The starting design is an antibody Fv that sits against a mostly helical face of dynein light chain, called the target here to distinguish it from the antibody's own light chain. All structures and binding effects described are computed, and none has been measured.

Target sequence: MADDNKSPPPTAREKLDAQIKSADMTDDMQQEAIEVAQEAMGKFSIEKDIAQHIKRTFDDRKGPTWHCIVGRNFGSYVTHETKHFIYFYLGHCAILLFKTQ

Starting design: VH: QVQLLESGAVLARPGTSVKISCKASGFSKYDKGYHWVKQRPGQGLEWIGGNRQYDGKLMYDPKFQGRVTITADTSTSTVFMELSSLRSEDTAVYYCARGTSVLFEYWGQGTLVTVSS VL: DIQMTQSPSSLSASVGDRVTITCKASQDISDRLSWYQQKPEKAPKSLIYYASILADGVPSRFSGSGSGTDYTLTISSLQPEDFATYYCLQGDSYPLTFGGGTKVEIK

The two are predicted to dock like this:
């Protein structure tokens, strides 16, 4: 990663904008979730690998047990720990991230 | 931008204690895990202990438990390691590192502790 | 405690060679393994985490592979700046344990 996206063009760069659709999560943690998802999408192209990276990162940083689903079009119905749920779009991906226990 | 700065080199006598500081700057408040790593001259890396990032639980290698105490001052973003009852084999460089158990992403410059009789 | 057996302890190679370093854990560590590079008189630098993911800024000639108990760091085309000592670290169980290190010398 070293092409035309390292200089100070207004973008630049690389971050896809997040669209938070639903959240029960502190603002700091929401921002961390978005950043980890951006990292995952930069490193992986397959949705299950993106989800694995987000889940493992949150398990290690925030403690188990997190669950992550990445896709384009899905329904979900889950129970989550209070203040540990976010659903957001990042580019064309819908990302559901939540903690149980 | 992101930096871990350790305190300066120490010359100590056997049987005394040393306390090393590690000041963090430029970090977001997302990451709070710190680890201490020992390296004797010409030798490999050895984990001493650290705090688990998500609950703060202190974990020590049993070889050092009882002689090592890890503390923190969150108001100054500084972590400390105190090693007591110093012996000649404690002569080493001591690194602080920041990250999770699967990635020590940032490292201090190391603190040389020399224990001489 | 999980023992990490790293091999070889040292090796010599020429610029351009493929270099392979292994770490074997005494029990399954579920890909919770990282690799570090250390040059003389310097702090270690992270290379790889979760066994196979490159840390930011690490050249693509570095790669990691393996699962379970057996893990490998590969340098596909050795460069002069790769002269260093390499360590693995298991992050599955406390106490965290490093491998013994592999010193890579350039011929």
């Amino acid at each position: 990663m070293a092409d035309d996206n390292k200089s100070p063009p207004p973008t630049a760069r690389e971050k896809l904008d997040a669209q938070i659709k639903s959240a029960d999560m502190t603002d700091d943690m929401q921002q961390e979730a978005i950043e980890v998802a951006q990292e995952a999408m930069g490193k992986f192209s397959i949705e299950k690998d993106i989800a694995q990276h987000i889940k493992r990162t949150f398990d290690d940083r925030k403690g188990p047990t997190w669950h992550c689903i990445v896709g384009r079009n899905f329904g979900s119905y889950v129970t989550h720990e209070t203040k540990h749920f976010i659903y957001f779009y990042l580019g064309h991906c819908a990302i559901l991230l939540f903690k149980t226990q | 931008q992101v930096q871990l700065l350790e305190s300066g080199a120490v010359l100590a006598r056997p049987g005394t204690s040393v306390k090393i500081s590690c000041k963090a700057s430029g970090f977001s408040k997302y990451d709070k895990g710190y680890h201490w790593v020992k390296q004797r001259p010409g030798q490999g890396l050895e984990w001493i202990g650290g705090n688990r990032q998500y609950d703060g639980k202190l974990m020590y290698d049993p070889k050092f438990q009882g002689r090592v105490t890890i503390t923190a001052d969150t108001s100054t973003s500084t972590v400390f390691m105190e090693l007591s009852s110093l012996r000649s084999e404690d002569t080493a460089v001591y690194y602080c590192a920041r990250g999770t158990s699967v990635l020590f992403e940032y490292w201090g410059q190391g603190t040389l502790v020399t224990v001489s009789s | 405690d999980i023992q990490m057996t790293q091999s070889p302890s040292s090796l010599s190679a020429s610029v351009g060679d493929r270099v392979t370093i292994t770490c074997k854990a005494s029990q399954d560590i579920s890909d919770r393994l990282s690799w570090y590079q250390q040059k003389p008189e310097k702090a270690p630098k992270s290379l790889i985490y979760y066994a196979s993911i490159l840390a930011d800024g690490v050249p693509s000639r570095f790669s990691g592979s393996g699962s379970g108990t057996d893990y490998t760091l590969t340098i596909s085309s050795l460069q002069p700046e790769d002269f260093a000592t390499y360590y693995c670290l298991q992050g599955d169980s406390y106490p965290l344990t490093f491998g013994g290190g592999t010193k890579v010398e350039i011929k």

Residues are numbered sequentially along each chain. Heavy-chain Lys29 forms a salt bridge with target Asp28, and heavy-chain Tyr30 rests on target Glu32. Heavy-chain Gln53 and Tyr54 cover target Arg61 through Pro64, where a helix runs into a loop. Heavy-chain Thr100 and light-chain Arg32 and Tyr50 gather around target Asp60, while light-chain Ile53, Leu54 and Asp56 meet target Lys43.

The first mutant changes heavy-chain aspartate 31 to tryptophan, in CDR-H1, and computed binding stays about level. The aspartate only grazes target Arg61, and the tryptophan finds no lasting partner, so its large ring adds no evident contact. The starting design remains the best design so far.

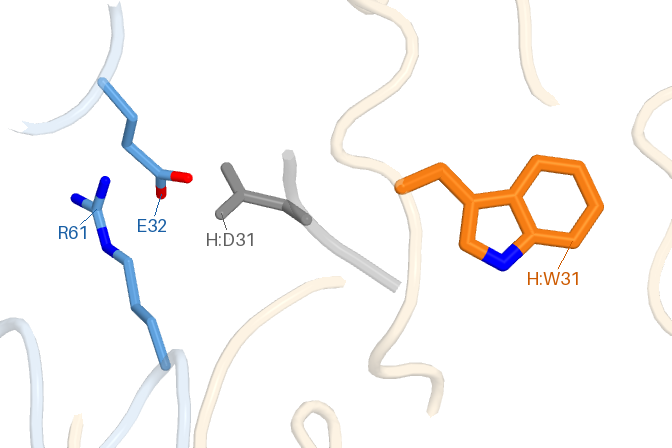
Heavy-chain aspartate 31 to tryptophan is shown near target Glu32 and Arg61, with the old side chain gray, the new one orange and target residues blue. Only one of the repeated predictions is pictured each time, with dashes for its possible hydrogen bonds; the text counts only contacts that most of the models share.

With heavy-chain lysine 29 changed to tyrosine, computed binding goes down. The lysine pairs with target Asp28, whereas the mutant cannot be placed reliably on the target. Losing the charge pair is a plausible cause, and the lysine stays.

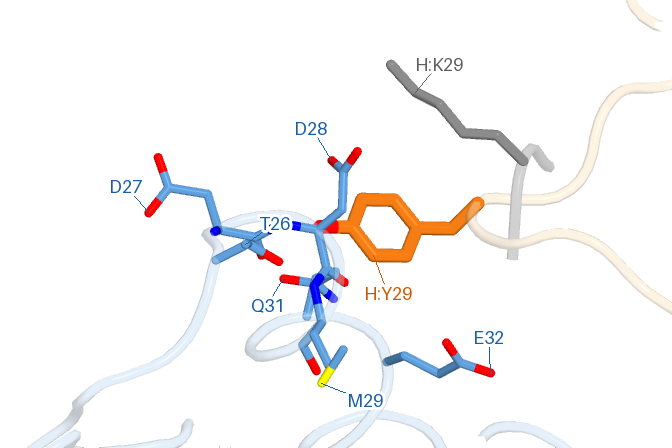
Heavy-chain lysine 29 to tyrosine is overlaid on the earlier pose beside target Asp27, Asp28 and Glu32.

Changing light-chain tyrosine 50 to tryptophan, in CDR-L2, makes little difference to predicted binding. The tyrosine lies against target Arg56 and hydrogen bonds to its backbone and to target Asp60. Tryptophan keeps the packing but loses the hydrogen bonds, while light-chain Asp31 gains a salt bridge to target Arg56. These effects may cancel, and the substitution is not kept.

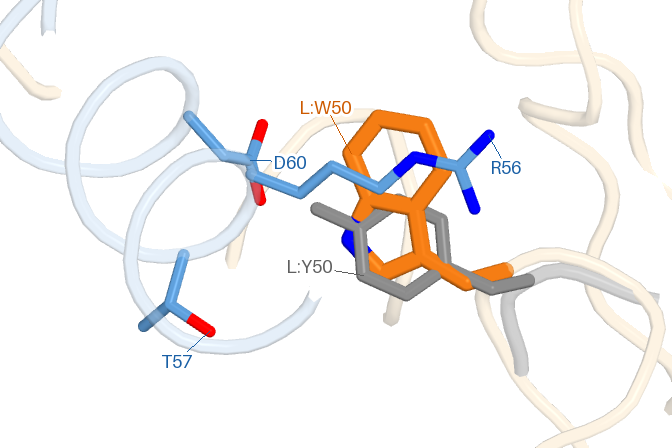
Light-chain tyrosine 50 to tryptophan is shown with target Arg56, Thr57 and Asp60.

In the same loop, light-chain aspartate 56 to serine is computed to be about neutral. The aspartate bridges to target Lys43 but also sits near the like charge of target Glu39. Serine holds on to neither, so an attraction and a repulsion probably disappear together. The aspartate is retained.

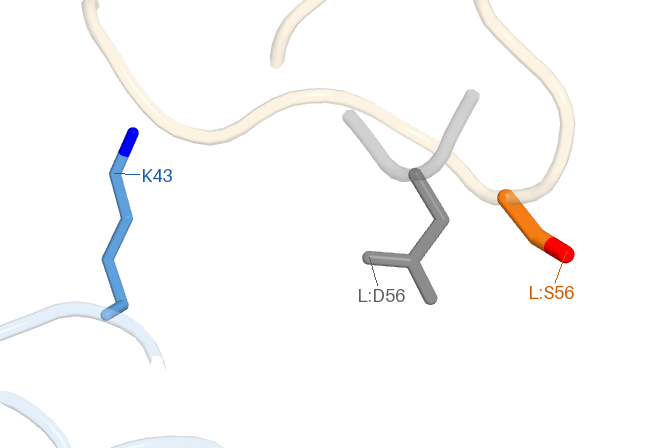
Light-chain aspartate 56 to serine is shown beside target Lys43.

The mutant carrying light-chain tyrosine 50 to lysine scores far below the best design so far and is discarded. No dependable bound arrangement emerges. Lysine removes the ring that lay on target Arg56 and brings a positive charge toward that arginine, and either could contribute.

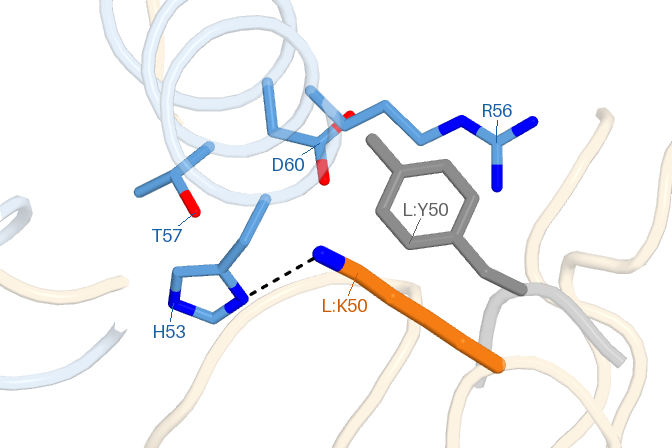
Light-chain tyrosine 50 to lysine is shown among target His53, Arg56, Thr57 and Asp60.

Two CDR-H2 substitutions, heavy-chain glutamine 53 to tryptophan and tyrosine 54 to arginine, are together computed to be strongly unfavorable. The original pair covers target Arg61, Lys62, Gly63 and Pro64, while the mutant's placement is uncertain. Extra bulk or a positive charge beside these basic residues may be responsible, but the effects cannot be separated. Neither substitution is kept.

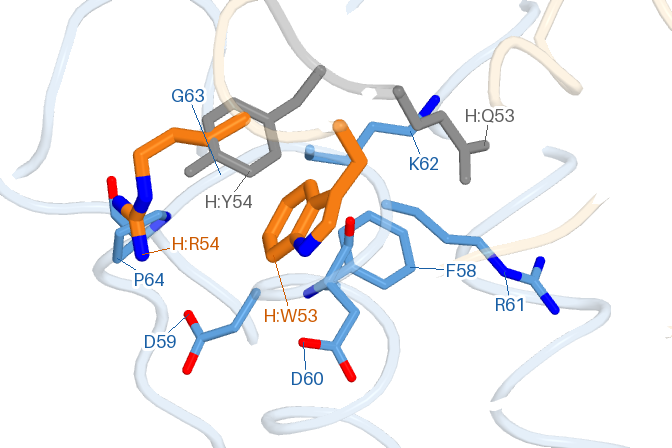
Heavy-chain glutamine 53 to tryptophan and tyrosine 54 to arginine are overlaid on the earlier pose along target Phe58 through Pro64.

When light-chain isoleucine 53 is changed to lysine, in CDR-L2, the antibody is predicted to bind more weakly. Isoleucine nestles against target Lys43 and Phe44, and the mutant has no well-defined fit. An aromatic ring and a lysine's hydrocarbon stem offer a nonpolar surface that probably suits a charged partner poorly. The substitution is dropped.

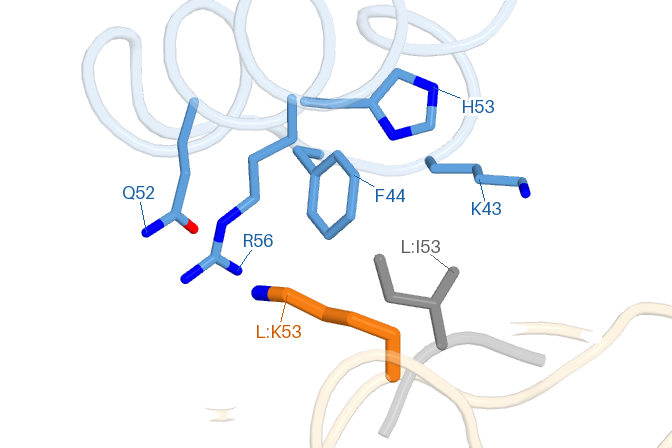
Light-chain isoleucine 53 to lysine is shown near target Lys43, Phe44 and His53.

Changing heavy-chain aspartate 31 to isoleucine makes computed binding go up. Where aspartate hardly reached target Arg61, isoleucine packs against it, and the antibody shifts on the target. Since tryptophan brought no gain here, a compact, branched shape seems to matter as well as nonpolar character. This mutant becomes the best design so far.

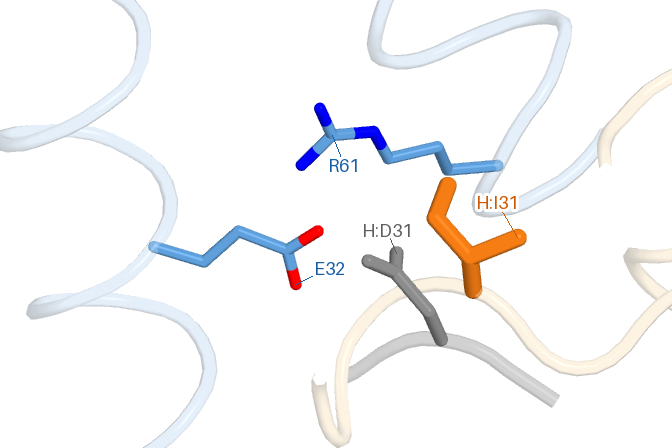
Heavy-chain aspartate 31 to isoleucine is shown with target Glu32 and Arg61.

On that background, light-chain isoleucine 53 to glutamate sends computed binding sharply down and is rejected. The packing against target Lys43 and Phe44 gives way to an unresolved interface. Glutamate might seem a natural partner for the lysine, but both signs of charge fare badly, suggesting that nonpolar contact matters more here.

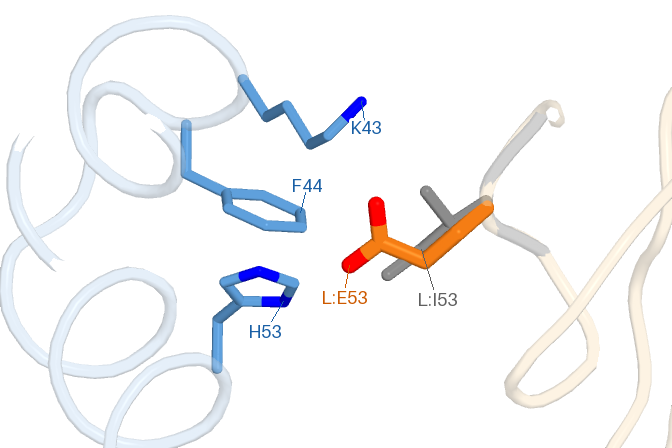
Light-chain isoleucine 53 to glutamate is overlaid on the earlier pose near target Lys43, Phe44 and His53.

A mutant combining heavy-chain tyrosine 54 to arginine with light-chain arginine 32 to threonine, in CDR-L1, is predicted to bind much more weakly. It gives up the ring over target Lys62 through Pro64 and the salt bridge to target Asp60, and its own contacts cannot be assigned. Suspicion falls on heavy-chain Arg54, shared with the earlier double mutant, although it is never tested alone. Both substitutions are set aside.

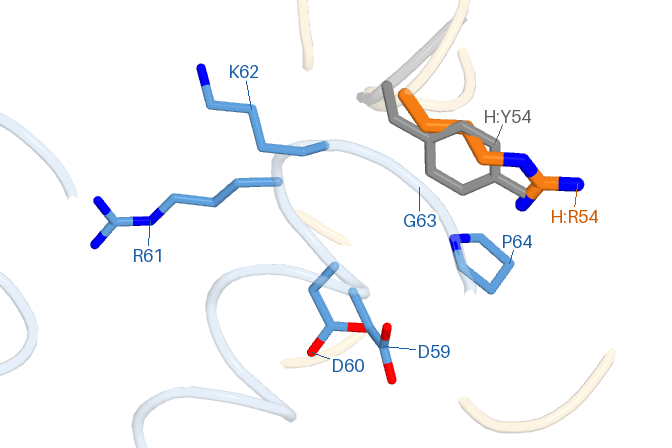
Heavy-chain tyrosine 54 to arginine is overlaid on the earlier pose along target Asp59 through Pro64.

At the same positions, heavy-chain tyrosine 54 to tryptophan with light-chain arginine 32 to asparagine scores above the best design so far. Tryptophan keeps the packing over target Lys62, Gly63 and Pro64, while asparagine gives up the salt bridge and makes no steady contact. As the antibody shifts, heavy-chain Tyr30 comes to rest on target Arg61, and heavy-chain Thr100 hydrogen bonds to target Asp60. Heavy-chain Lys29 loses its bridge to target Asp28, and light-chain Tyr50 its hydrogen bond to target Asp60. A broader ring may suit the glycine and proline surface, but neither substitution can take sole credit. Both are carried forward.

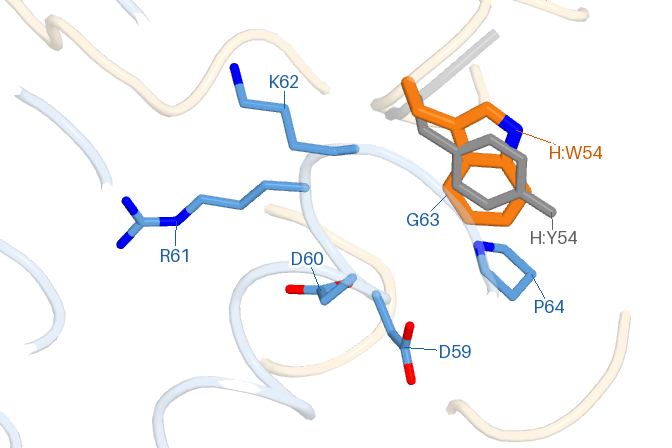
Heavy-chain tyrosine 54 to tryptophan is shown along target Asp59 through Pro64.

Light-chain tyrosine 49 to methionine, together with light-chain tyrosine 50 to asparagine, is computed to be highly unfavorable. The first tyrosine, a framework residue, only brushes target Glu39, Lys43 and His53, whereas the second lies on target Arg56 and bonds to its backbone. The mutant settles into no clear position. Loss of the second ring is the likelier cause, though it is not isolated here, and both tyrosines stay.

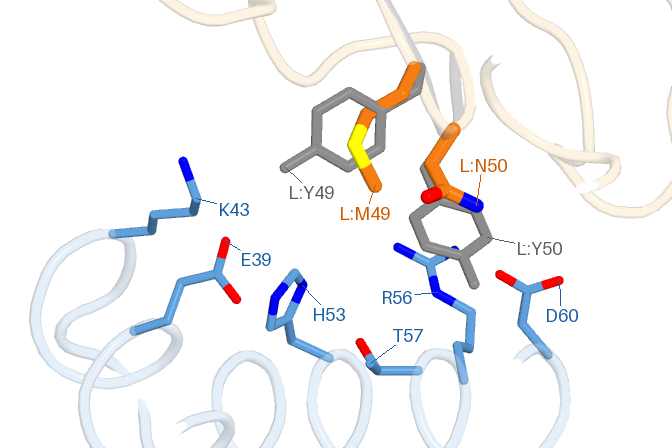
Light-chain tyrosine 49 to methionine and tyrosine 50 to asparagine are overlaid on the earlier pose near target Lys43, His53, Arg56 and Asp60.

With heavy-chain glutamine 53 changed to tyrosine, computed binding goes down steeply. Glutamine fits against target Arg61, and the mutant yields no trustworthy arrangement. As the earlier double mutant with tryptophan here also suggests, this spot may not accommodate a bulky ring. Glutamine is kept.

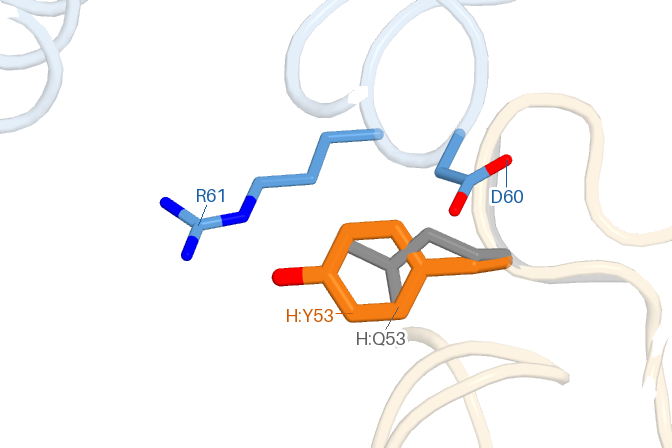
Heavy-chain glutamine 53 to tyrosine is shown beside target Asp60 and Arg61.

The mutant with light-chain isoleucine 53 changed to valine is predicted to bind more tightly. Valine, one carbon smaller, preserves the packing against target Lys43 and Phe44. Nearby, light-chain Tyr50 regains its hydrogen bond to target Asp60, packs against that residue and bonds to the backbone of target Thr57, while heavy-chain Thr100 loses its hydrogen bond to target Asp60. The smaller side chain may let the loop seat more closely. This is now the best design so far.

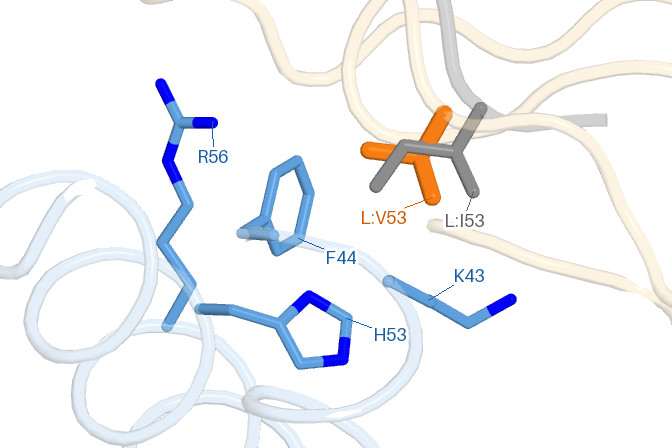
Light-chain isoleucine 53 to valine is shown with target Lys43, Phe44, His53 and Arg56.

Light-chain tyrosine 50 to leucine scores far below that design and is not adopted. The tyrosine now packs against target His53, Arg56 and Asp60, and hydrogen bonds to target Asp60 and the backbone of target Arg56 and Thr57. With leucine, the bound geometry is uncertain. Nonpolar bulk alone apparently cannot replace a flat aromatic ring.

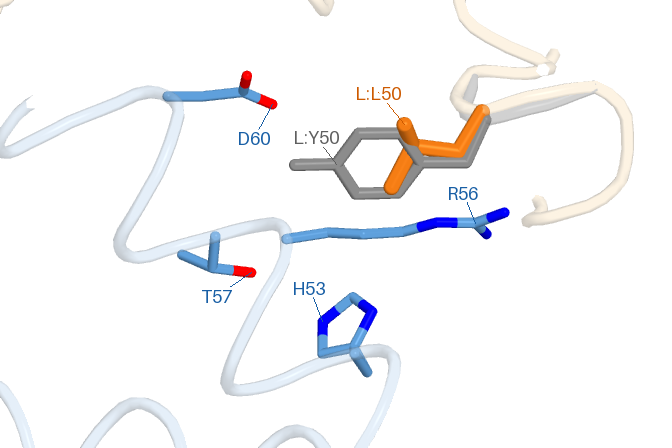
Light-chain tyrosine 50 to leucine is overlaid on the earlier pose among target His53, Arg56, Thr57 and Asp60.

The best design overall carries heavy-chain Ile31 and Trp54 with light-chain Asn32 and Val53. Its interface is modelled with confidence, and it is predicted to bind much more tightly than the starting design.

Final design: VH: QVQLLESGAVLARPGTSVKISCKASGFSKYIKGYHWVKQRPGQGLEWIGGNRQWDGKLMYDPKFQGRVTITADTSTSTVFMELSSLRSEDTAVYYCARGTSVLFEYWGQGTLVTVSS VL: DIQMTQSPSSLSASVGDRVTITCKASQDISDNLSWYQQKPEKAPKSLIYYASVLADGVPSRFSGSGSGTDYTLTISSLQPEDFATYYCLQGDSYPLTFGGGTKVEIK

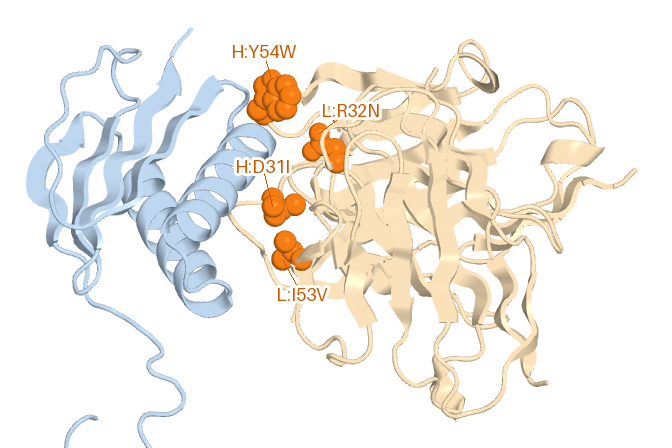
The final complex is shown with the target pale blue, the antibody pale orange and the side chains that differ from the start as orange spheres.

For this target, the predictions favor aromatic rings at two sites: light-chain position 50, against the target helix from His53 to Asp60, and heavy-chain position 54, over target Lys62 through Pro64. Tyrosine supplies both packing and hydrogen bonds at the first, and tryptophan serves at the second when accompanied by light-chain Asn32. They also favor compact, branched nonpolar side chains, with heavy-chain Ile31 on target Arg61 and light-chain Val53 on target Lys43 and Phe44, and they support keeping heavy-chain Gln53.

Around these positions, heavy-chain Tyr30 meets target Glu32 and Glu35, heavy-chain Thr100 and Val102 cover target Asp60, and light-chain Asp31 and Asp56 pair with target Arg56 and Lys43, respectively, though the latter pairing appears dispensable. The predictions disfavor a nonaromatic residue at light-chain position 50, either charge at light-chain position 53, a bulky ring at heavy-chain position 53, tyrosine at heavy-chain position 29 and, less certainly, arginine at heavy-chain position 54.